# Fitting a minibinder to an SRPBCC family protein

How can a small protein grip a surface where greasy and charged groups lie side by side? On this SRPBCC family protein from Bradyrhizobium, exposed strands mix leucine and proline with arginine and acidic residues, next to a patch rich in aromatic rings. Covering nonpolar atoms generally helps a binder, while burying an unpaired charge carries a cost.

Target sequence: MSKLEFVYVTYIETTPEKLWQALTDGDFTERYWFGHRIASDWNVGSLYRFTKGGAPHSEGEVLVSDPPKQLVYTFDGCTEESRRESTSRVTFDIEPSGKSVKLTVTHDDLDEGGVTYCDISGGWPIVLSGLKSLLENGRVLSVDLPQKAKETVDA

Starting binder, 92 residues: GFEKLLAEIKNDPLYPRVKEYYEEYKEFEELYKRGELSQEALIDLIDRTFDLNDKAKNPRVRAVLPVLYKMQMMLLDRAFPEKEGFFGISNN

Predicted structure:
Amino acid sequence: MSKLEFVYVTYIETTPEKLWQALTDGDFTERYWFGHRIASDWNVGSLYRFTKGGAPHSEGEVLVSDPPKQLVYTFDGCTEESRRESTSRVTFDIEPSGKSVKLTVTHDDLDEGGVTYCDISGGWPIVLSGLKSLLENGRVLSVDLPQKAKETVDA
Amino acid sequence: GFEKLLAEIKNDPLYPRVKEYYEEYKEFEELYKRGELSQEALIDLIDRTFDLNDKAKNPRVRAVLPVLYKMQMMLLDRAFPEKEGFFGISNN
């Protein structure tokens, strides 16, 4: 029935190849993705996963791998609750734009009313802003995360 | 279910290793039921399964191993619940 979509567009002063590396190399993702390291051979049909602190966190399947233009993979979440939701899809579209690159992140096939949509709609802007800062300035952003520990005091 | 997938690769050189990892998973599932499952031991199995998938060349094996991997991750999440979401910012 109804599936949700989240779209985020940003321009980053970098090259398509550097952006591809930042999306696919765990040494990069660990810096801007809250300590999560991505790993895969990045062939279509292959498993990818994130680990944090040496522990497996989430995983999915590579659907499209067309460096440095487009990466698509599945997303299943990382909790028992989120794994009961339908598999969603993440698309990274990378388009040269002068000396910059236009990155479009589309996260679709999301269940309405599930926990995953809230998680990713809050998370993508922070992750992607940190990615932009890392690639442009060599450092991630210092931001207050809307985490449970901070929000449970206010709630 | 998974036994049928496993049978499809019985002639592949990696079959004994995939079967071994599946048997370990079944043992860990029983240990979970008794409250005796070690998180570290399960993570070790998950890591070995991921590494085996990375080394596999046969497309049929590469189709089977992610299924086993997901089964192991479902057990990990059930036995040792993660309270935060993928981005580390979601709450319950």
């Amino acid at each position: 029935m109804s599936k949700l979509e989240f779209v985020y567009v940003t321009y980053i002063e970098t090259t398509p190849e550097k952006l591809w590396q930042a999306l696919t190399d765990g040494d990069f993702t660990e810096r801007y993705w809250f300590g999560h390291r991505i790993a895969s051979d990045w062939n279509v049909g292959s498993l990818y996963r994130f680990t944090k602190g040496g522990a497996p966190h989430s995983e999915g399947e590579v659907l499209v791998s067309d460096p440095p233009k487009q990466l698509v993979y599945t997303f299943d979440g990382c909790t028992e609750e989120s794994r009961r939701e339908s598999t969603s899809r993440v698309t990274f579209d990378i388009e040269p734009s002068g000396k910059s690159v236009k990155l479009t992140v589309t996260h679709d096939d999301l269940d309405e009313g599930g926990v995953t949509y809230c998680d990713i709609s809050g998370g993508w802007p922070i992750v992607l802003s940190g990615l932009k800062s890392l690639l442009e300035n060599g450092r991630v952003l210092s931001v207050d995360l809307p985490q449970k520990a901070k929000e449970t005091v206010d709630a | 279910g998974f036994e049928k997938l496993l049978a499809e690769i019985k002639n592949d050189p990696l079959y004994p290793r995939v079967k071994e990892y599946y048997e370990e998973y079944k043992e860990f599932e029983e240990l979970y039921k008794r409250g005796e499952l070690s998180q570290e031991a399960l993570i070790d199995l998950i890591d070995r399964t991921f590494d085996l998938n990375d080394k596999a060349k046969n497309p049929r094996v590469r189709a089977v191993l992610p299924v086993l991997y997901k089964m192991q991750m479902m057990l990990l999440d059930r036995a040792f619940p993660e309270k935060e979401g993928f981005f580390g910012i979601s709450n319950n």

The binder lays helices 3 and 4 across the strands and extends its tail loop to the aromatic patch. All structures and effects here come from computer prediction, and real binding may differ. Every mutation is in the binder, and each mutant is built from and compared with the best design so far.

## Helix 4 and its surroundings

Would the Asp77Val mutant outcompete the starting design for the target? Yes, it is predicted to. Asp77, on helix 4, packs against the target's Thr79 and forms a salt bridge with its Arg83. Valine gives up the bridge but touches both residues, plus Cys78 and Glu80, while the binder's Met74 and Leu76 gain contacts nearby. Nonpolar packing seems worth more here than an ion pair. Val77 is carried forward.

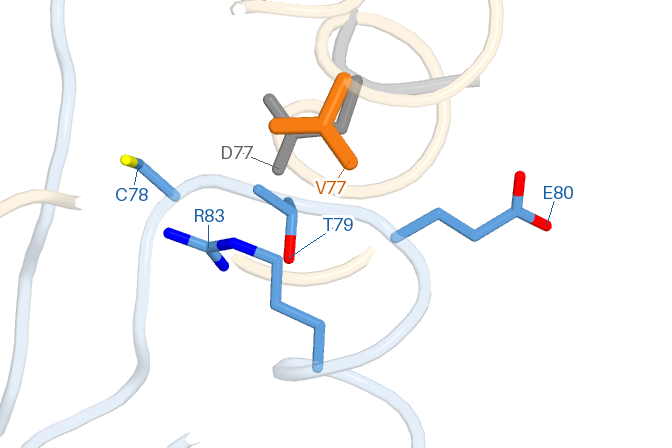
Asp77Val beside the target's Cys78, Thr79, Glu80 and Arg83, with the old side chain gray, the new one orange and target residues blue. Dashes in these pictures mark polar contacts in a single prediction; the discussion ignores those that don't recur across predictions.

Is the Ile89Tyr mutant a tighter or looser binder than the best design so far? Neither; predicted affinity is about the same. In the tail, isoleucine rests on the target's Gly122, Gly123 and Pro146. Tyrosine keeps the proline and trades the glycines for packing and a backbone hydrogen bond with the target's Asp119, apparently an even exchange. Ile89 stays.

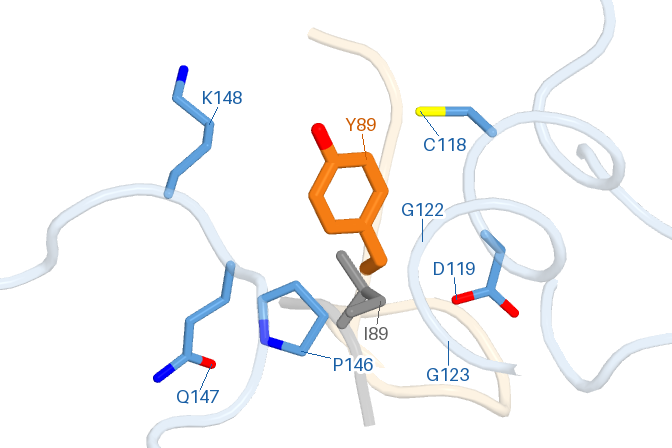
Ile89Tyr near the target's Asp119, Gly122, Gly123 and Pro146.

With Asp47Tyr+Tyr69Trp+Val77Ile+Arg78Asn, would you expect a stronger or weaker binder? Far weaker, by prediction, and the mutant is dropped. It has no reliable modelled placement, so only the old contacts can guide us. Asp47 on helix 3 and Tyr69 on helix 4 both bond to the target's Arg49, Val77 packs by its Thr79, and Arg78 pairs with its Glu80. Disturbing these polar links may be costly, but no single mutation can be blamed.

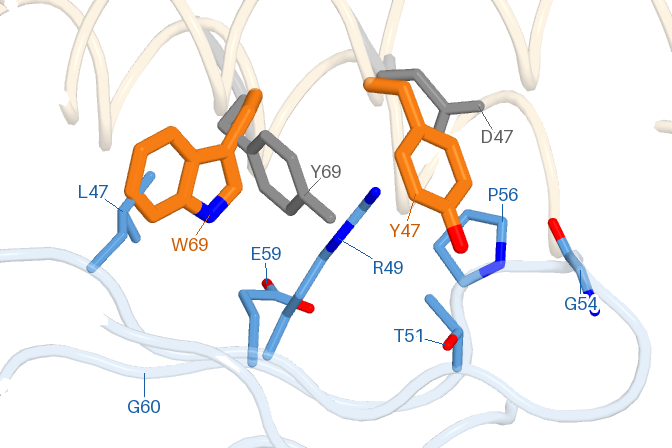
Asp47Tyr and Tyr69Trp, laid onto the earlier design's pose, near the target's Leu47, Arg49 and Glu59.

Does Pro66Ile improve complementarity with the target? Yes, modelled binding improves. Proline, on helix 4, touches the target's Leu47; isoleucine reaches its Glu61 as well. That contact alone may not explain the gain, since Pro66 also makes it in the Ile89Tyr mutant. A larger side chain probably covers this strand surface better, and removing proline may favor the helix. Ile66 is kept.

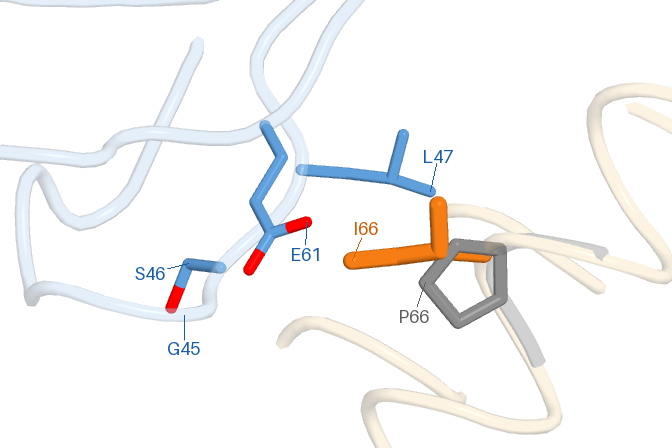
Pro66Ile beside the target's Leu47 and Glu61.

## The tail loop and the helix leading into it

Does Tyr69Trp+Arg78Trp+Phe86Leu+Phe87Leu reduce binding? Yes, a large drop is predicted. Trp69 lacks tyrosine's hydrogen bond to the target's Arg49, and Trp78 loses the salt bridge to its Glu80. Both tail leucines still contact the aromatic patch around the target's Trp33. However, the binder shifts, and its Lys70 loses salt bridges to the target's Glu59 and Asp76. Lost polar pairing is a plausible cause, though the mutations cannot be separated. None is kept.

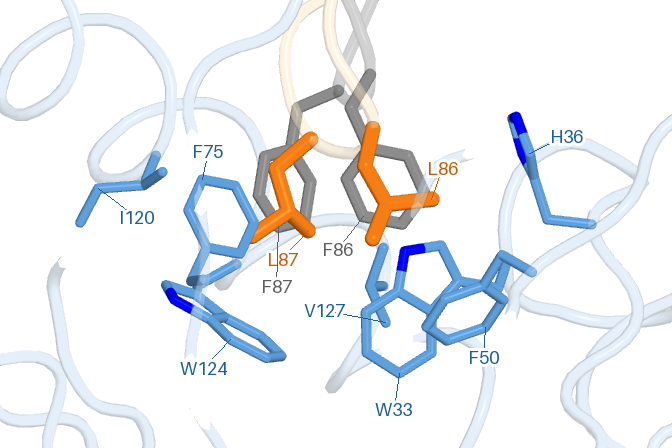
Phe86Leu and Phe87Leu among the target's Trp33, Phe50, Phe75 and Trp124.

Would Phe86Met outcompete the best design so far? Probably not; they are predicted to be evenly matched. Phenylalanine packs against the target's Trp33 and Phe75, and flexible methionine adds its His36, Phe50 and Ser58. The pocket appears to accept a nonpolar chain as readily as a ring. Phe86 stays.

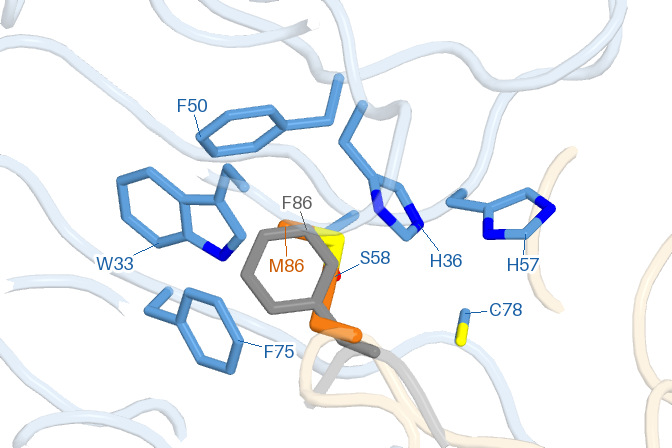
Phe86Met among the target's Trp33, His36, Phe50, Ser58 and Phe75.

Is the Tyr69Arg+Leu76Met+Lys83Met+Phe87Met mutant tighter or looser? Much looser, in the prediction, so it is discarded. Arg69 gains a salt bridge to the target's Glu59 but puts positive charge beside its Arg49, where tyrosine made a hydrogen bond. The binder's Lys70 again loses its salt bridges. Met76 and Met87 keep their predecessors' partners, and position 83 only grazes the target with either side chain. Suspicion falls on Arg69, although it is not tested alone.

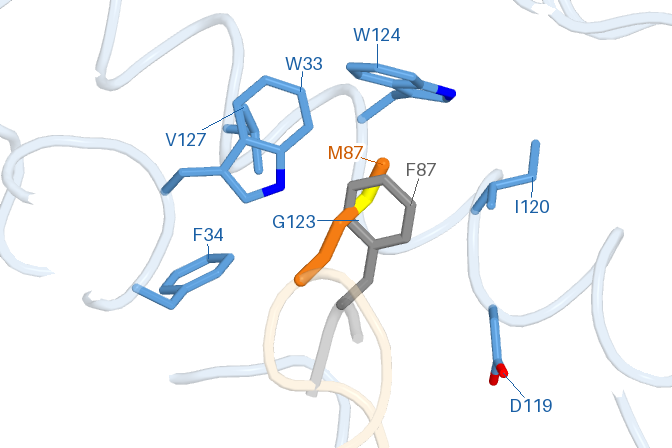
Phe87Met among the target's Trp33, Phe34, Ile120, Trp124 and Val127.

Would Glu82Gln make a stronger or weaker binder? Neither; the computed result is comparable to before. This loop glutamate only brushes the target's His57 and Cys78, and neutral glutamine settles against His57. The charge seems to matter little, and Glu82 stays.

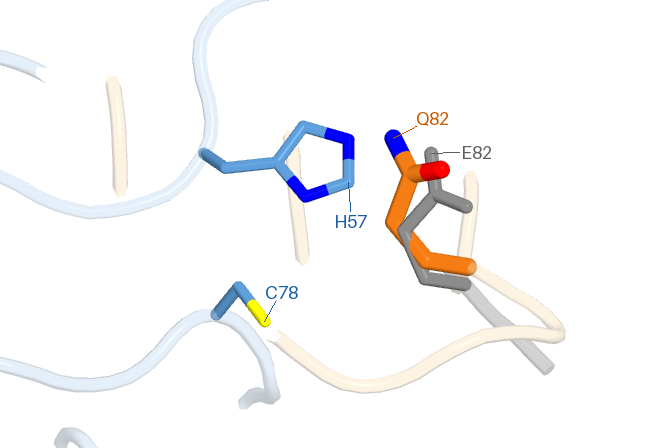
Glu82Gln near the target's His57 and Cys78.

Does Ile89Tyr improve complementarity now that Ile66 is present? No, predicted binding is essentially unchanged. Isoleucine here touches only the target's Pro146. Tyrosine adds packing on its Asp119, Gly122, Gly123 and Ile126, with hydrogen bonds involving the backbone. These contacts do not explain the tie, and the mutation is set aside.

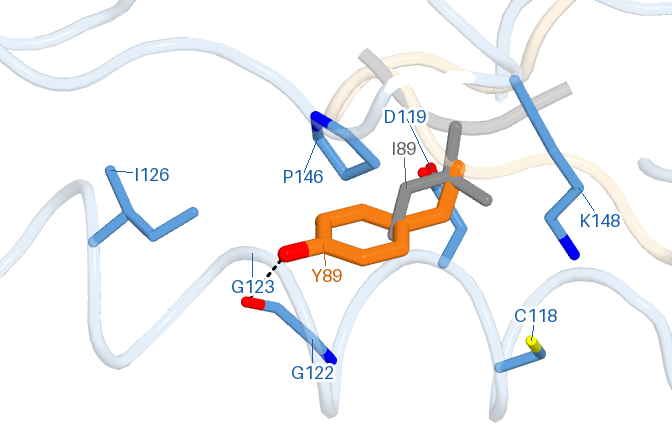
Ile89Tyr near the target's Asp119, Gly122, Ile126 and Pro146.

Does Leu76Ile reduce binding? No, modelled binding holds. Leucine, on helix 4, packs against the target's Pro56, which isoleucine only skims. That contact appears to tolerate some loosening. Leu76 stays.

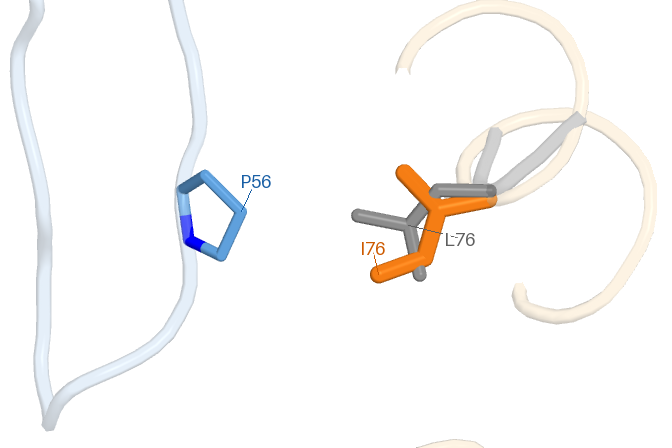
Leu76Ile beside the target's Pro56.

Would Ile89Met outcompete the best design so far? Probably not; the prediction has them level. Methionine keeps isoleucine's contact with the target's Pro146 and adds Gly122 and Asp119, the latter with a backbone hydrogen bond. As with tyrosine, extra reach alone seems to buy little. Ile89 stays.

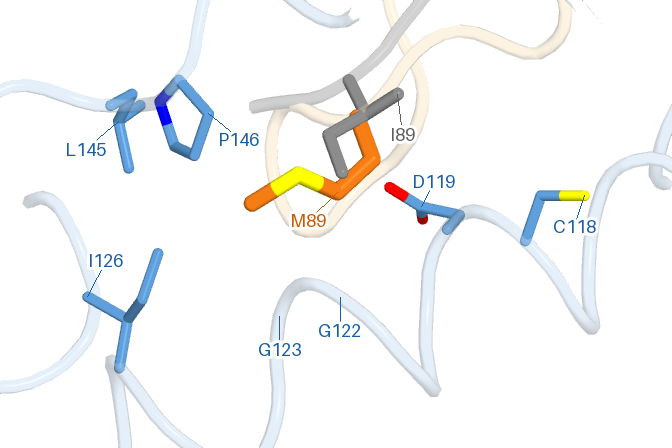
Ile89Met near the target's Asp119, Gly122 and Pro146.

## The strand face and the tail's surroundings

Is Ile66Arg a tighter or looser binder? Neither; expected affinity matches the best design so far. Arginine keeps isoleucine's packing on the target's Leu47 and Glu61, adding a salt bridge to Glu61 and a hydrogen bond to the backbone of its Gly45. Its long carbon stem may stand in for isoleucine, while the new bonds merely repay the cost of shedding water. Ile66 stays.

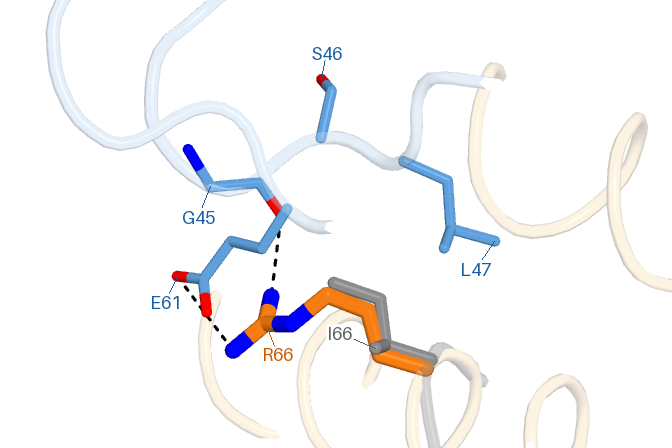
Ile66Arg beside the target's Gly45, Leu47 and Glu61.

Would you call Leu76Phe+Glu82Gln+Phe86Met+Ile89Tyr stronger or weaker? Stronger, as predicted. Phe76 takes over leucine's place on the target's Pro56, and Gln82 turns a glancing contact with its His57 into a hydrogen bond. Met86 fills the aromatic pocket more widely than phenylalanine, reaching the target's Cys78 and making a backbone hydrogen bond with its Trp33. Tyr89 lies on the target's Asp119 and Lys148 instead of Pro146. The last three mutations each made no difference alone, and Phe76 is never isolated, so the gain could come from Phe76 or from the combination. All four are kept.

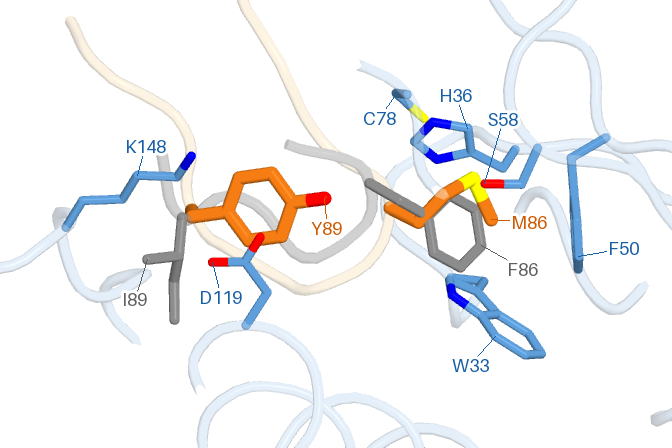
Phe86Met and Ile89Tyr with the target's Trp33, His36, Phe50, Cys78, Asp119 and Lys148.

Does Asn92Gly improve complementarity? No, computed binding is about the same. The terminal asparagine has no lasting contact, and glycine only grazes the target's Lys148, so there is presumably little to gain or lose. Asn92 stays.

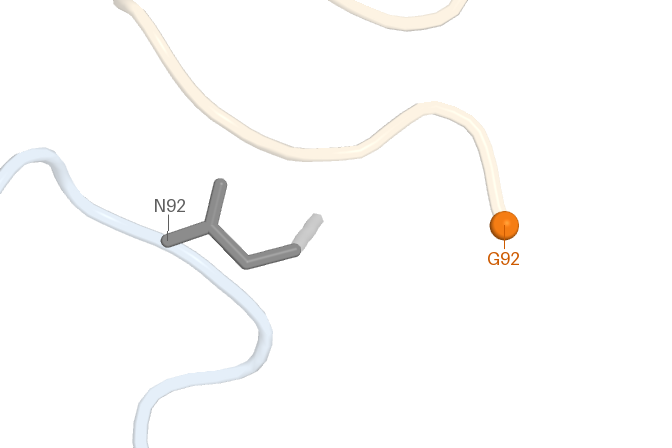
Asn92Gly, with the old binder laid onto the new pose and no target residue close enough to draw.

Does Ser90Asn reduce binding? No, it is predicted to hold. In the tail, serine brushes the target's Gln147 and asparagine its Ala149. Both probably face mostly water, and Ser90 stays.

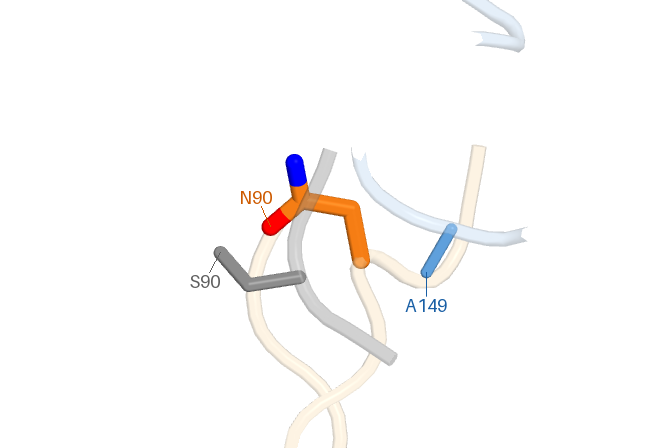
Ser90Asn near the target's Ala149.

## The whole interface

The best design overall carries Pro66Ile+Leu76Phe+Asp77Val+Glu82Gln+Phe86Met+Ile89Tyr. It is predicted to bind far better than the starting design, with a confidently modelled interface.

Its sequence: GFEKLLAEIKNDPLYPRVKEYYEEYKEFEELYKRGELSQEALIDLIDRTFDLNDKAKNPRVRAVLIVLYKMQMMLFVRAFPQKEGMFGYSNN

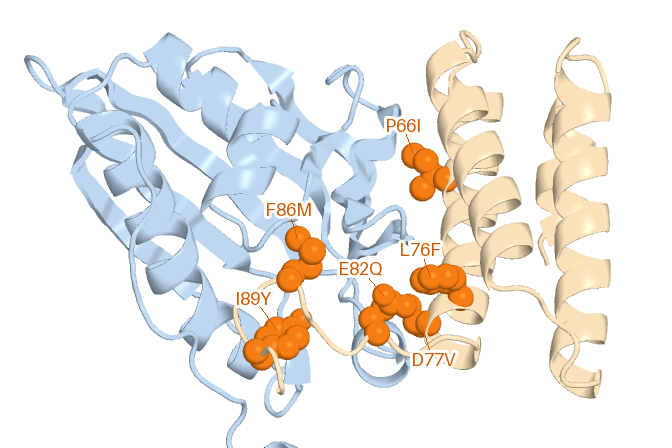
The final complex, with the target pale blue, the binder pale orange and side chains that differ from the start as orange spheres.

The predictions favor nonpolar cover framed by paired charges. The clearest preferences are on helix 4: valine over aspartate at binder position 77, beside the target's Thr79 and Arg83, and isoleucine or arginine over proline at 66, against its Leu47 and Glu61. The binder's Ile43, Ile46, Phe50, Met73 and Phe76 cover the target around Leu47 and Pro56. In the tail, the aromatic patch takes phenylalanine or methionine at 86 alongside Phe87. Gln82 and Tyr89 belong to a favored combination but do little alone, and positions 90 and 92 seem tolerant.

The modelled polar frame joins the binder's Asp47 and Tyr69 to the target's Arg49, Arg62 to its Asp41, Lys70 to its Glu59 and Asp76, and Arg78 to its Glu80. Every large predicted loss includes a replacement of Tyr69, always alongside other mutations, so keeping it is prudent rather than proven. The predictions argue against disturbing several of these anchors at once, or placing positive charge beside the target's Arg49.